The target was the sulfocyanin-like C-terminal domain-containing protein from Rhodobacter sp. SW2.

Target sequence: MTIVKRVFKYVLLPGALMAALAAPVLADTTVQAFLWDADQMENLATDLALGGTGDHSTAKFGVALSTDTVPAGKVTLAVTNMSENMFHEMLISPVPASGTLPLDPATGRVDEATGGSLGEVAEIEPGAKGTLTVDLTPGQYVVYCNLPGHWNAGMWSVLTVK

Starting nanobody (VHH), numbered sequentially along the chain: QVQLQESGGGLVQAGGSLRLSCAASGITISGYYLAWYRQTPGKQRERIAIISPRGRTDYVDSVKGRFTISRDDAKNTMYLQMNSLIPEDTAVYYCNLRPENPFIDENFWGRGTQVTVSS

Modelled complex:
């Protein structure tokens, strides 16, 4: 009768310990953001979501995201300024019902008090990195640089939160 | 007419200090990235320090901790404080103004000032 007791012990171990229980993940979503100048476009990974109007032949600056769609909740934007000689910044704002942020034509900037910014990584020196963590509800958001003229130079990208 | 005038260069012994100035006329510097470049014979001009319109700075490794760039927008002037000088710092130093707005096609250079560090 000794054999039967040991067989039950071995049958209980294999499958249930290995497969089903490795996956309880409650990690926040991280999105990599790359702030780029036109002369660095060849250095971008080919699987990035490129922002702006999609016409990069005339863009001077841009924001590339590792994904353009994330689930609702806590999102960390991990930003790298890829420029060799420009400071950039990164803000995130909800896209308003009008469909665009309120640019001031005199400055080429979004008014940060009325633009609805949820947070910012202020002026990032060439080659440097930063992080911004925000709680996002479902909707569309824009990730952008708000230095004078940079939005019109193409320096924005849309992030969809589902 | 925009002019940039460097001053403060000269001959200095190793371990010494110099302060370079760059005075701008015909333009207001308050919207510009301000930078110092240097060039040795036979080499490309190298940007060694930069300061943003809001005062953020960046340096190449070879001068970090020894050189300090600053701006005084009220005096329309920028500076480079150069401490702990070594013979390898011998070069012509140029100031540069570059607009933050990429649609402004203006990039201005000074005439340069010689810095010579003797061993």
């Amino acid at each position: 009768m000794t054999i039967v007791k040991r067989v039950f012990k071995y049958v209980l171990l294999p499958g249930a310990l290995m497969a089903a229980l490795a996956a309880p993940v409650l990690a926040d979503t991280t999105v990599q953001a790359f702030l780029w100048d036109a002369d660095q476009m060849e250095n971008l990974a080919t699987d990035l979501a490129l922002g702006g109007t999609g016409d990069h032949s005339t863009a001077k600056f841009g924001v590339a995201l590792s994904t353009d769609t994330v689930p609702a909740g806590k999102v960390t934007l991990a930003v790298t300024n890829m420029s060799e000689n420009m400071f950039h910044e990164m803000l995130i704002s909800p896209v308003p019902a009008s469909g665009t942020l309120p640019l001031d034509p005199a400055t080429g900037r979004v008014d940060e008090a009325t633009g609805g910014s949820l947070g910012e990584v202020a002026e990032i020196e060439p080659g440097a990195k930063g992080t911004l963590t925000v709680d996002l509800t479902p909707g569309q958001y824009v990730v952008y640089c708000n230095l004078p003229g940079h939005w019109n130079a193409g320096m924005w990208s849309v992030l969809t939160v589902k | 007419q925009v002019q940039l005038q460097e001053s403060g260069g000269g001959l200095v012994q190793a371990g010494g200090s110099l302060r370079l100035s760059c005075a701008a006329s015909g333009i207001t510097i308050s919207g510009y990235y301000l930078a110092w470049y240097r060039q040795t014979p036979g080499k490309q001009r190298e940007r060694i320090a930069i300061i943003s319109p809001r005062g953020r700075t960046d340096y190449v490794d070879s001068v970090k901790g020894r050189f300090t760039i600053s701006r005084d927008d009220a005096k329309n002037t920028m500076y480079l404080q150069m401490n702990s000088l070594i013979p390898e710092d011998t070069a012509v130093y140029y100031c540069n103004l570059r607009p933050e707005n990429p649609f402004i096609d203006e990039n201005f250079w000074g005439r340069g000032t010689q810095v010579t560090v003797s061993s």

All structures and effects on binding reported here were computed rather than measured.

Round 1 introduced p.Tyr33Leu + p.Ser52Asn into the nanobody. Tyr33 in CDR1 had packed against target Met86 and Phe87 and hydrogen-bonded to the Phe87 backbone, while Ser52 in CDR2 touched target Phe87 and hydrogen-bonded to Glu123. The predicted outcome was a more stable complex, and both substitutions were kept. Only the backbone bond was lost at these positions, and framework Arg47 gained a bond to target Asn85. Neither substitution could be credited alone.

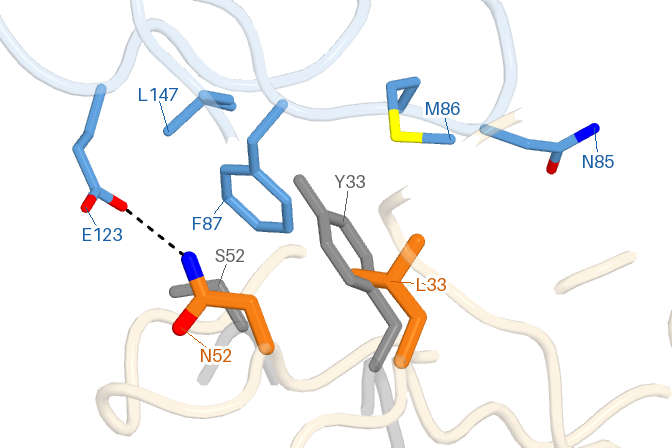
Substitutions p.Tyr33Leu + p.Ser52Asn near target Met86, Phe87 and Glu123, with old side chains gray, new ones orange and target residues blue. The close-ups each come from a single predicted structure, whose polar contacts are dashed; the text goes by what most predictions agree on, which may be fewer bonds.

Round 2 tested p.Asp58Ser in CDR2, where the aspartate lay against target Glu125. With this substitution, predicted recognition improved greatly, and it was carried forward. Ser58 hydrogen-bonded to Glu125, probably replacing repulsion between carboxylates with a favorable polar contact.

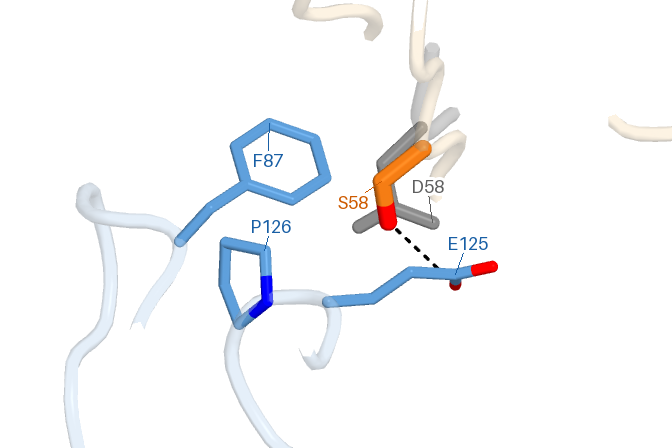
Substitution p.Asp58Ser near target Phe87, Glu125 and Pro126.

Round 3 combined p.Asn52Phe + p.Thr57Met in CDR2. Asn52 had contacted target Phe87 and Glu123, which left Thr57 only grazing Phe87 and Glu125 nearby. According to the structural model, binding decreased sharply relative to the best design so far, and the pair was discarded. No reliable pose emerged, so crowding by Phe52 remained a conjecture.

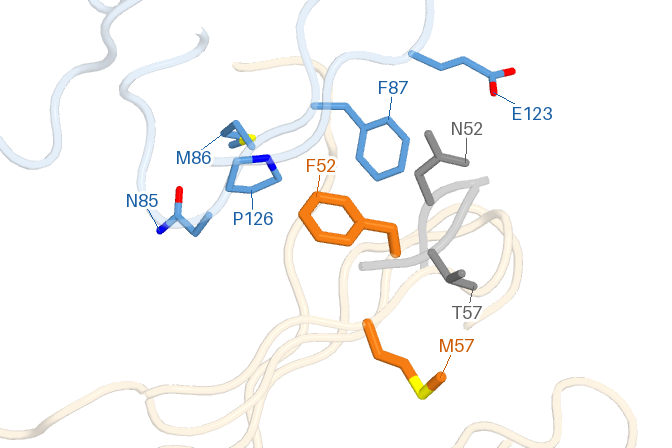
Substitutions p.Asn52Phe + p.Thr57Met near target Phe87 and Glu123.

Round 4 made p.Asn52His alone, again replacing a hydrogen-bond partner of target Glu123. In our computational screen, it was predicted to weaken binding greatly and was dropped. His52 still touched target Phe87 but lost the bond, suggesting that a ring fitted poorly here.

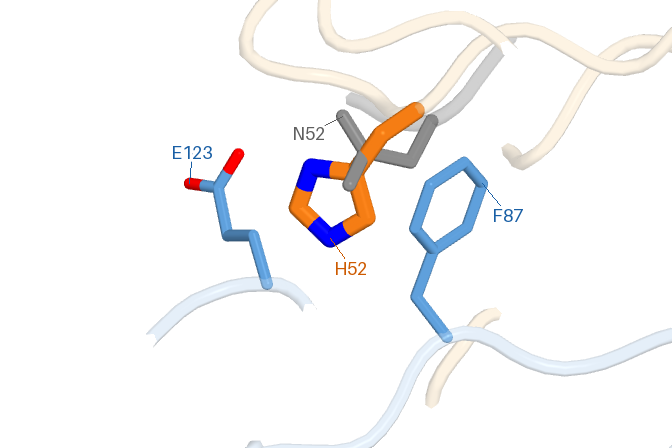
Substitution p.Asn52His near target Phe87 and Glu123.

Round 5 applied p.Leu33Tyr + p.Asn52Ser, restoring the starting residues that faced target Met86, Phe87 and Glu123. The computed outcome was a less stable complex, so the reversal was not kept. Tyr33 regained its backbone bond and Ser52 held Glu123. The contacts did not explain the loss, but the result agreed with round 1.

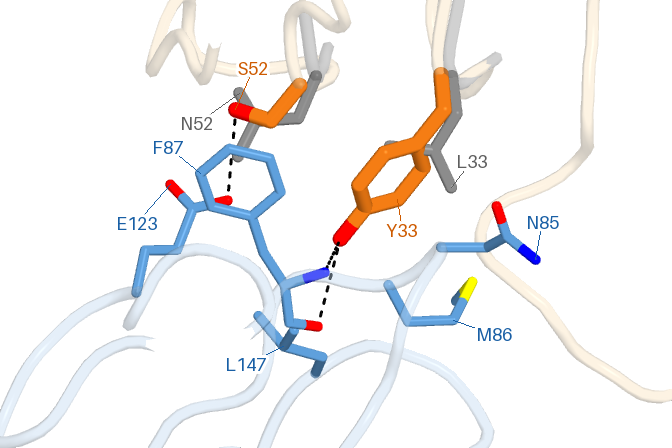
Substitutions p.Leu33Tyr + p.Asn52Ser near target Met86, Phe87 and Glu123.

Round 6 paired p.Leu33Pro + p.Asn101Ser. Leu33 had rested on target Met86 and Phe87, and Asn101 in CDR3 had brushed target Pro148 and Gly149. Predicted recognition deteriorated severely, and both were rejected. Ser101 still grazed Pro148, but Pro33 made no lasting contact, so lost hydrophobic packing was a plausible cause.

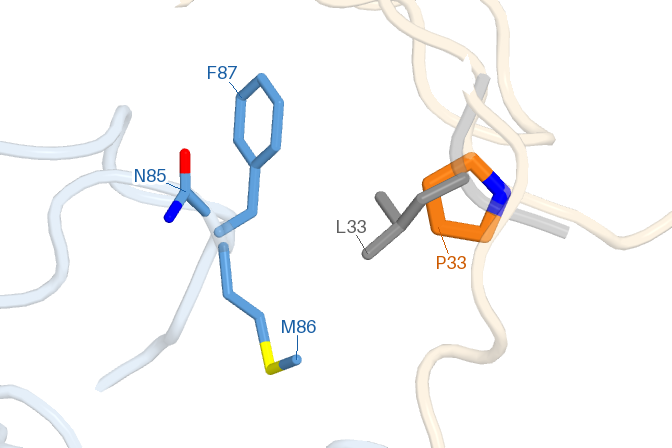
Substitution p.Leu33Pro near target Asn85, Met86 and Phe87.

Round 7 tested p.Asn52Ser + p.Arg54Gly in CDR2, where Asn52 hydrogen-bonded to target Glu123 and Arg54 formed a salt bridge with it. The model indicated decreased binding, and the pair was set aside. Ser52 preserved the hydrogen bond, whereas Gly54 lost contact, making removal of the long basic side chain the likelier cause.

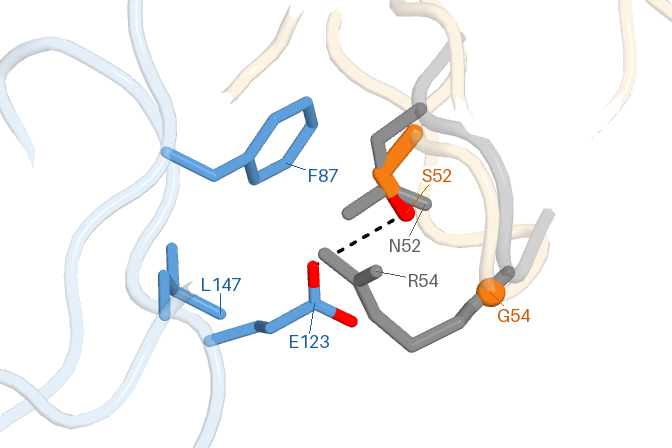
Substitutions p.Asn52Ser + p.Arg54Gly near target Phe87 and Glu123.

Round 8 introduced p.Leu33Trp + p.Arg98Tyr. Leu33 had packed against target Met86 and Phe87, while Arg98 in CDR3 lightly touched target Asn85. The screen predicted much weaker binding, and neither was retained. Trp33 kept the packing, and Tyr98 contacted Asn85 and Met86, bonding to the Asn85 backbone. However, binder Asn52 lost its contacts and framework Tyr37 its bond to Asn85, suggesting that the added bulk displaced neighbors.

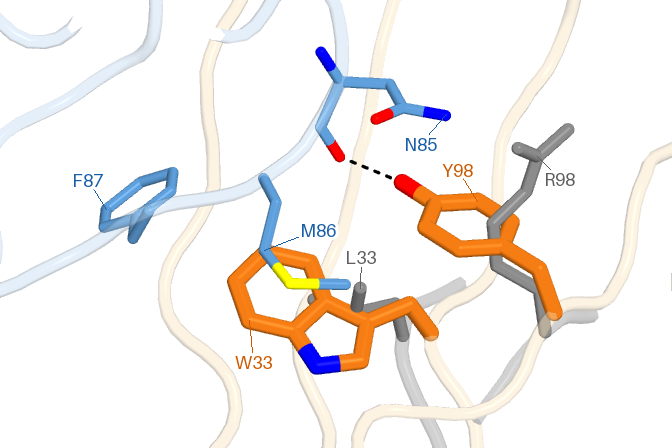
Substitutions p.Leu33Trp + p.Arg98Tyr near target Asn85, Met86 and Phe87.

Round 9 combined p.Arg56Leu + p.Ser58Arg in CDR2. Arg56 had lain against target Phe87 and Glu123, and Ser58 had hydrogen-bonded to target Glu125. The predicted outcome was strong destabilization, and the pair was discarded. Leu56 kept the packing, and Arg58 formed a salt bridge with Glu125 and a bond to the target Pro126 backbone, but binder Tyr37 lost its bond to target Asn85. Either lost charge at position 56 or bulk at 58 could have outweighed the gains.

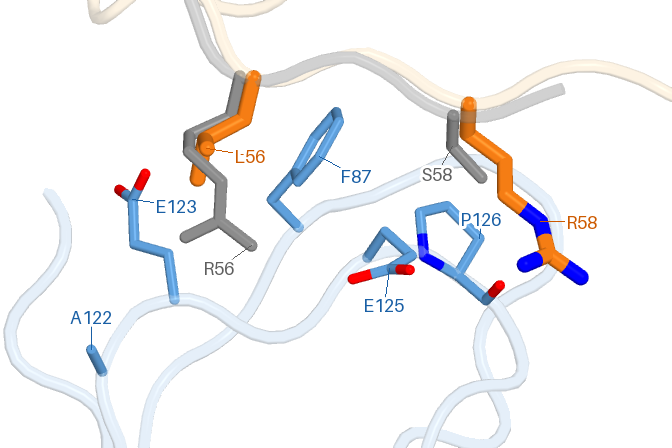
Substitutions p.Arg56Leu + p.Ser58Arg near target Phe87, Glu123, Glu125 and Pro126.

Round 10 made p.Arg54Tyr + p.Phe103Tyr. Arg54 had paired with target Glu123, and Phe103 in CDR3 had packed against target Lys60, Asn152 and Ala153. Modelled recognition deteriorated, so neither was adopted. Tyr103 retained its contacts while Tyr54 only skimmed Glu123, pointing tentatively to position 54.

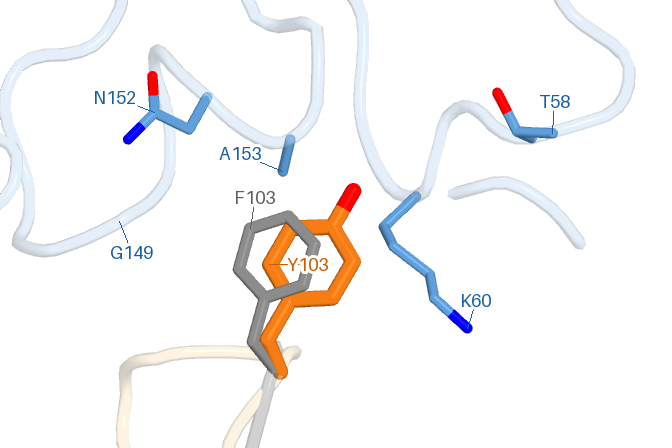
Substitution p.Phe103Tyr near target Lys60, Asn152 and Ala153.

Round 11 tested p.Leu34Val + p.Asn52Ser. Leu34 in CDR1 had no persistent target contact, and Asn52 touched target Phe87 and Glu123. According to the model, binding increased, and this became the best design so far. Ser52 kept those contacts, binder Arg56 gained a salt bridge to target Glu125, and binder Pro102 gained packing on target His150 and Ala153. Val34 remained out of contact, so any contribution from it was presumably indirect.

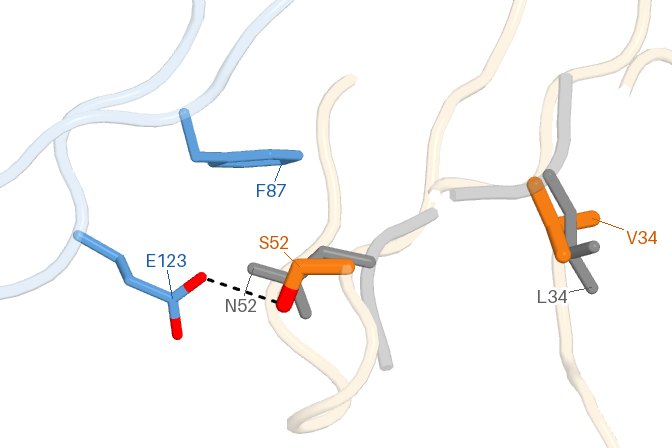
Substitutions p.Leu34Val + p.Asn52Ser, shown with target Phe87 and Glu123.

Round 12 paired p.Asn101Thr + p.Phe103His. Asn101 had grazed target Pro148, and Phe103 had rested on target Lys60, Asn152 and Ala153. The pair was predicted to weaken binding and was dropped. Neither new residue held a contact, and binder Pro102 lost target His150, suggesting a loosened CDR3 tip.

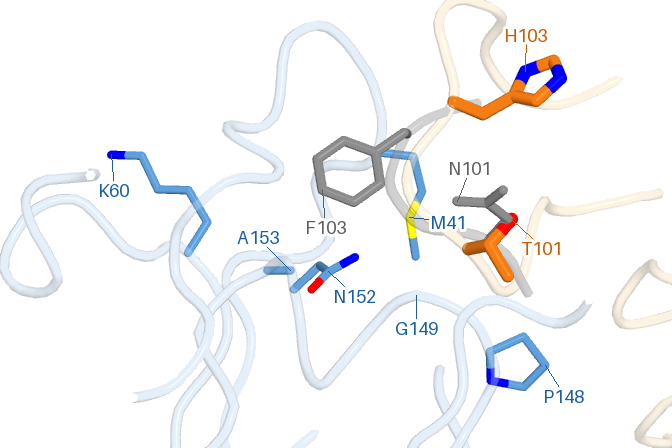
Substitutions p.Asn101Thr + p.Phe103His near target Lys60, Pro148, Asn152 and Ala153.

Round 13 examined p.Glu100Asp in CDR3. Glu100 had bonded through its backbone to target His150 and sat near the like-charged target Glu123. The computed outcome was a far less stable complex, so glutamate stayed. Asp100 kept the bond and avoided the like charge, although binder Phe103 lost target Lys60. These changes did not readily explain so large a loss.

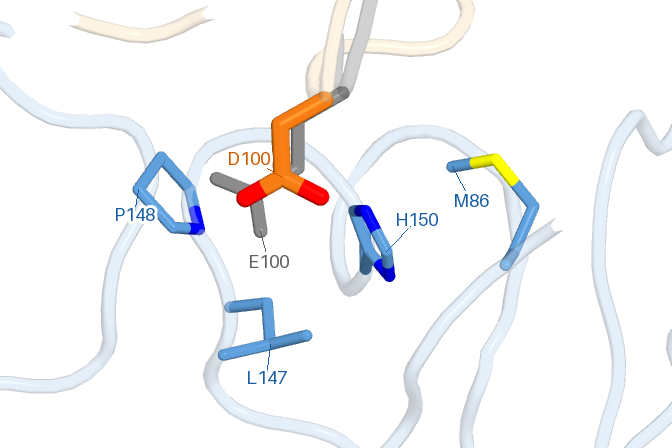
Substitution p.Glu100Asp near target Leu147, Pro148 and His150.

Round 14 introduced p.Arg98Tyr + p.Pro102Gln. Arg98 had packed against target Asn85, and Pro102 against target Lys60, Phe61, Gly149, His150 and Ala153. Predicted recognition deteriorated sharply, and both were rejected. Tyr98 added target Met86, but Gln102 lost Gly149 and His150, and binder Phe103 lost Lys60. Proline's compact ring may have shaped the loop, though Tyr98 could also have been responsible.

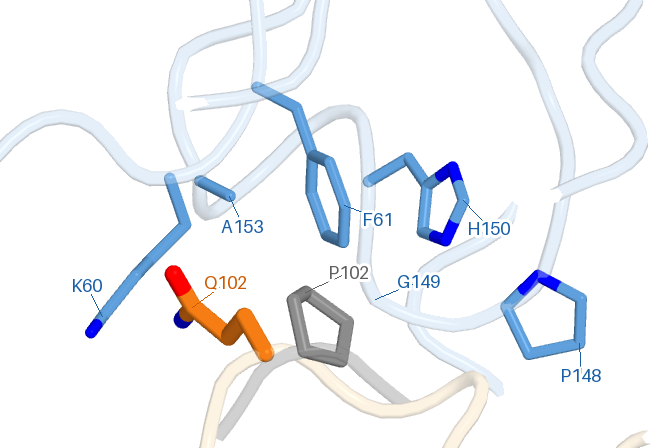
Substitution p.Pro102Gln near target Lys60, Phe61, Gly149, His150 and Ala153.

Round 15 made p.Phe103Val, removing the ring that touched target Lys60, Asn152 and Ala153. The model left binding essentially unaffected, and the best design so far stood. Val103 made no stable contact, and binder Pro102 lost part of its packing, while binder Asn101 settled against target Pro148. The aromatic contacts therefore seemed dispensable.

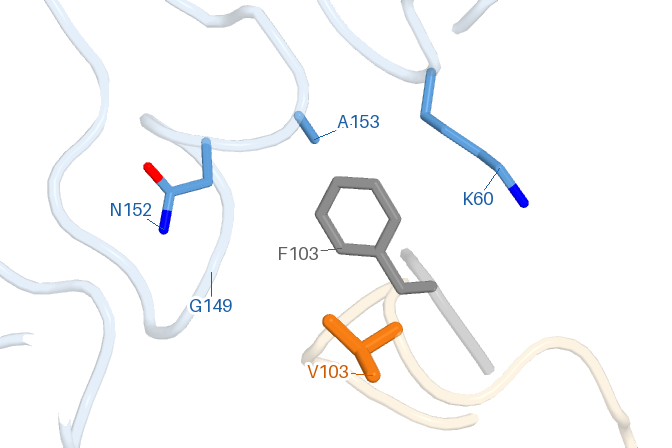
Substitution p.Phe103Val near target Lys60, Asn152 and Ala153.

Round 16 tested p.Ser52Thr at the serine contacting target Phe87 and Glu123. The screen predicted weaker binding, and serine was retained. Thr52 kept the hydrogen bond and packed against both residues, but binder Leu33 lost Phe87 and binder Tyr37 its bond to target Asn85. The branched side chain probably disturbed a close fit.

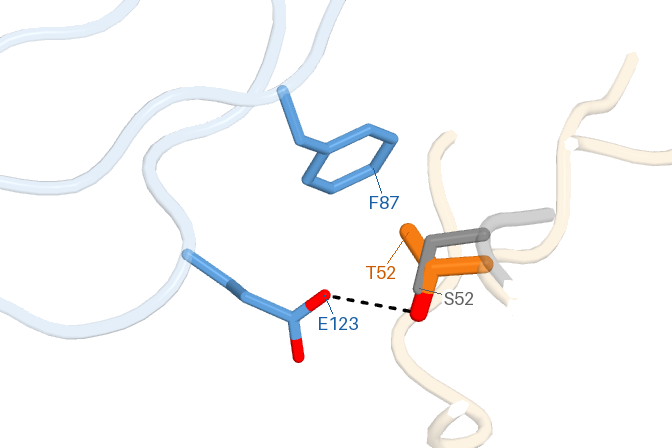
Substitution p.Ser52Thr near target Phe87 and Glu123.

Round 17 examined p.Arg54Lys at the salt bridge to target Glu123. The predicted outcome was an essentially unchanged complex, and arginine stayed. Lys54 packed against Glu123 without the bridge and approached the like-charged target Arg109. A long basic side chain apparently sufficed without that particular pairing.

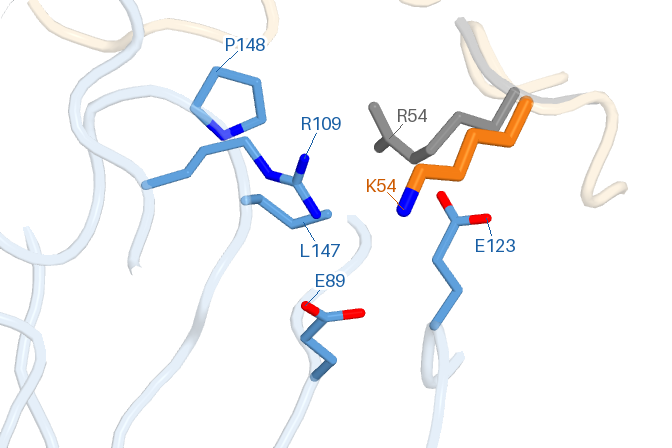
Substitution p.Arg54Lys near target Arg109 and Glu123.

Round 18 made p.Leu33Trp alone, where leucine packed against target Met86 and Phe87. Modelled recognition deteriorated greatly, and the substitution was rejected. Trp33 touched the same residues, but binder Arg56, Arg98 and Pro102 lost contacts with target Glu125, Asn85 and Ala153, respectively. The large ring probably shifted the binder, as it may have in round 8.

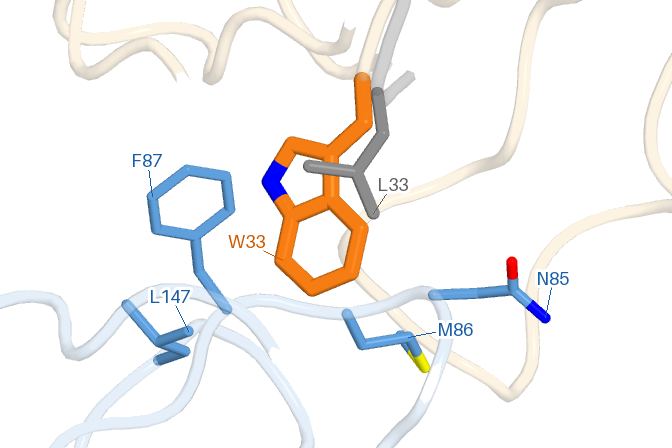
Substitution p.Leu33Trp near target Asn85, Met86 and Phe87.

The best design overall came from round 11 and carried p.Tyr33Leu + p.Leu34Val + p.Asp58Ser, with position 52 back to serine. Its interface was confidently modelled, and it was predicted to bind far better than the starting nanobody.

Final sequence: QVQLQESGGGLVQAGGSLRLSCAASGITISGYLVAWYRQTPGKQRERIAIISPRGRTSYVDSVKGRFTISRDDAKNTMYLQMNSLIPEDTAVYYCNLRPENPFIDENFWGRGTQVTVSS

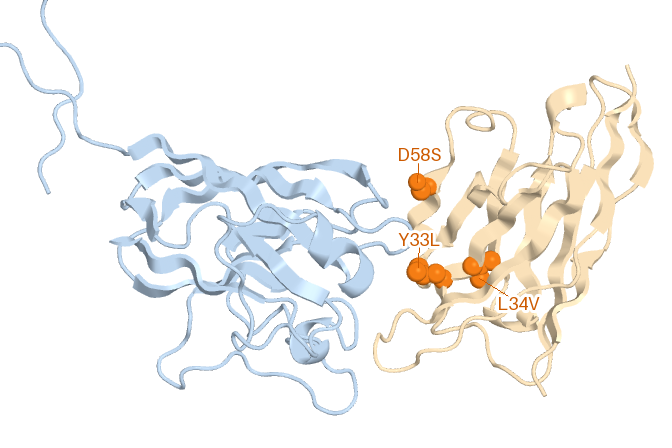
The final complex, with the target pale blue, the binder pale orange and side chains differing from the start as orange spheres.

Overall, the predictions favored moderate hydrophobic side chains against target Met86 and Phe87, supplied by binder Leu33 and Ile50. Target Glu123 and Glu125 were best met by a small, unbranched hydrogen-bonding residue at binder position 52, long basic residues at 54 and probably 56, and a neutral serine at 58, the clearest single gain. In CDR3, the favored design kept Glu100 and Pro102 against the target surface around His150, while position 103 tolerated valine. Binder Tyr37, Arg47 and Arg98 at target Asn85, and binder Asp105 paired with target Lys60, completed the interface, although none was varied alone. The predictions disfavored aspartate at binder positions 58 and 100, tryptophan at 33, and rings or branching at 52, and new contacts were no guarantee of improvement when neighboring ones were lost.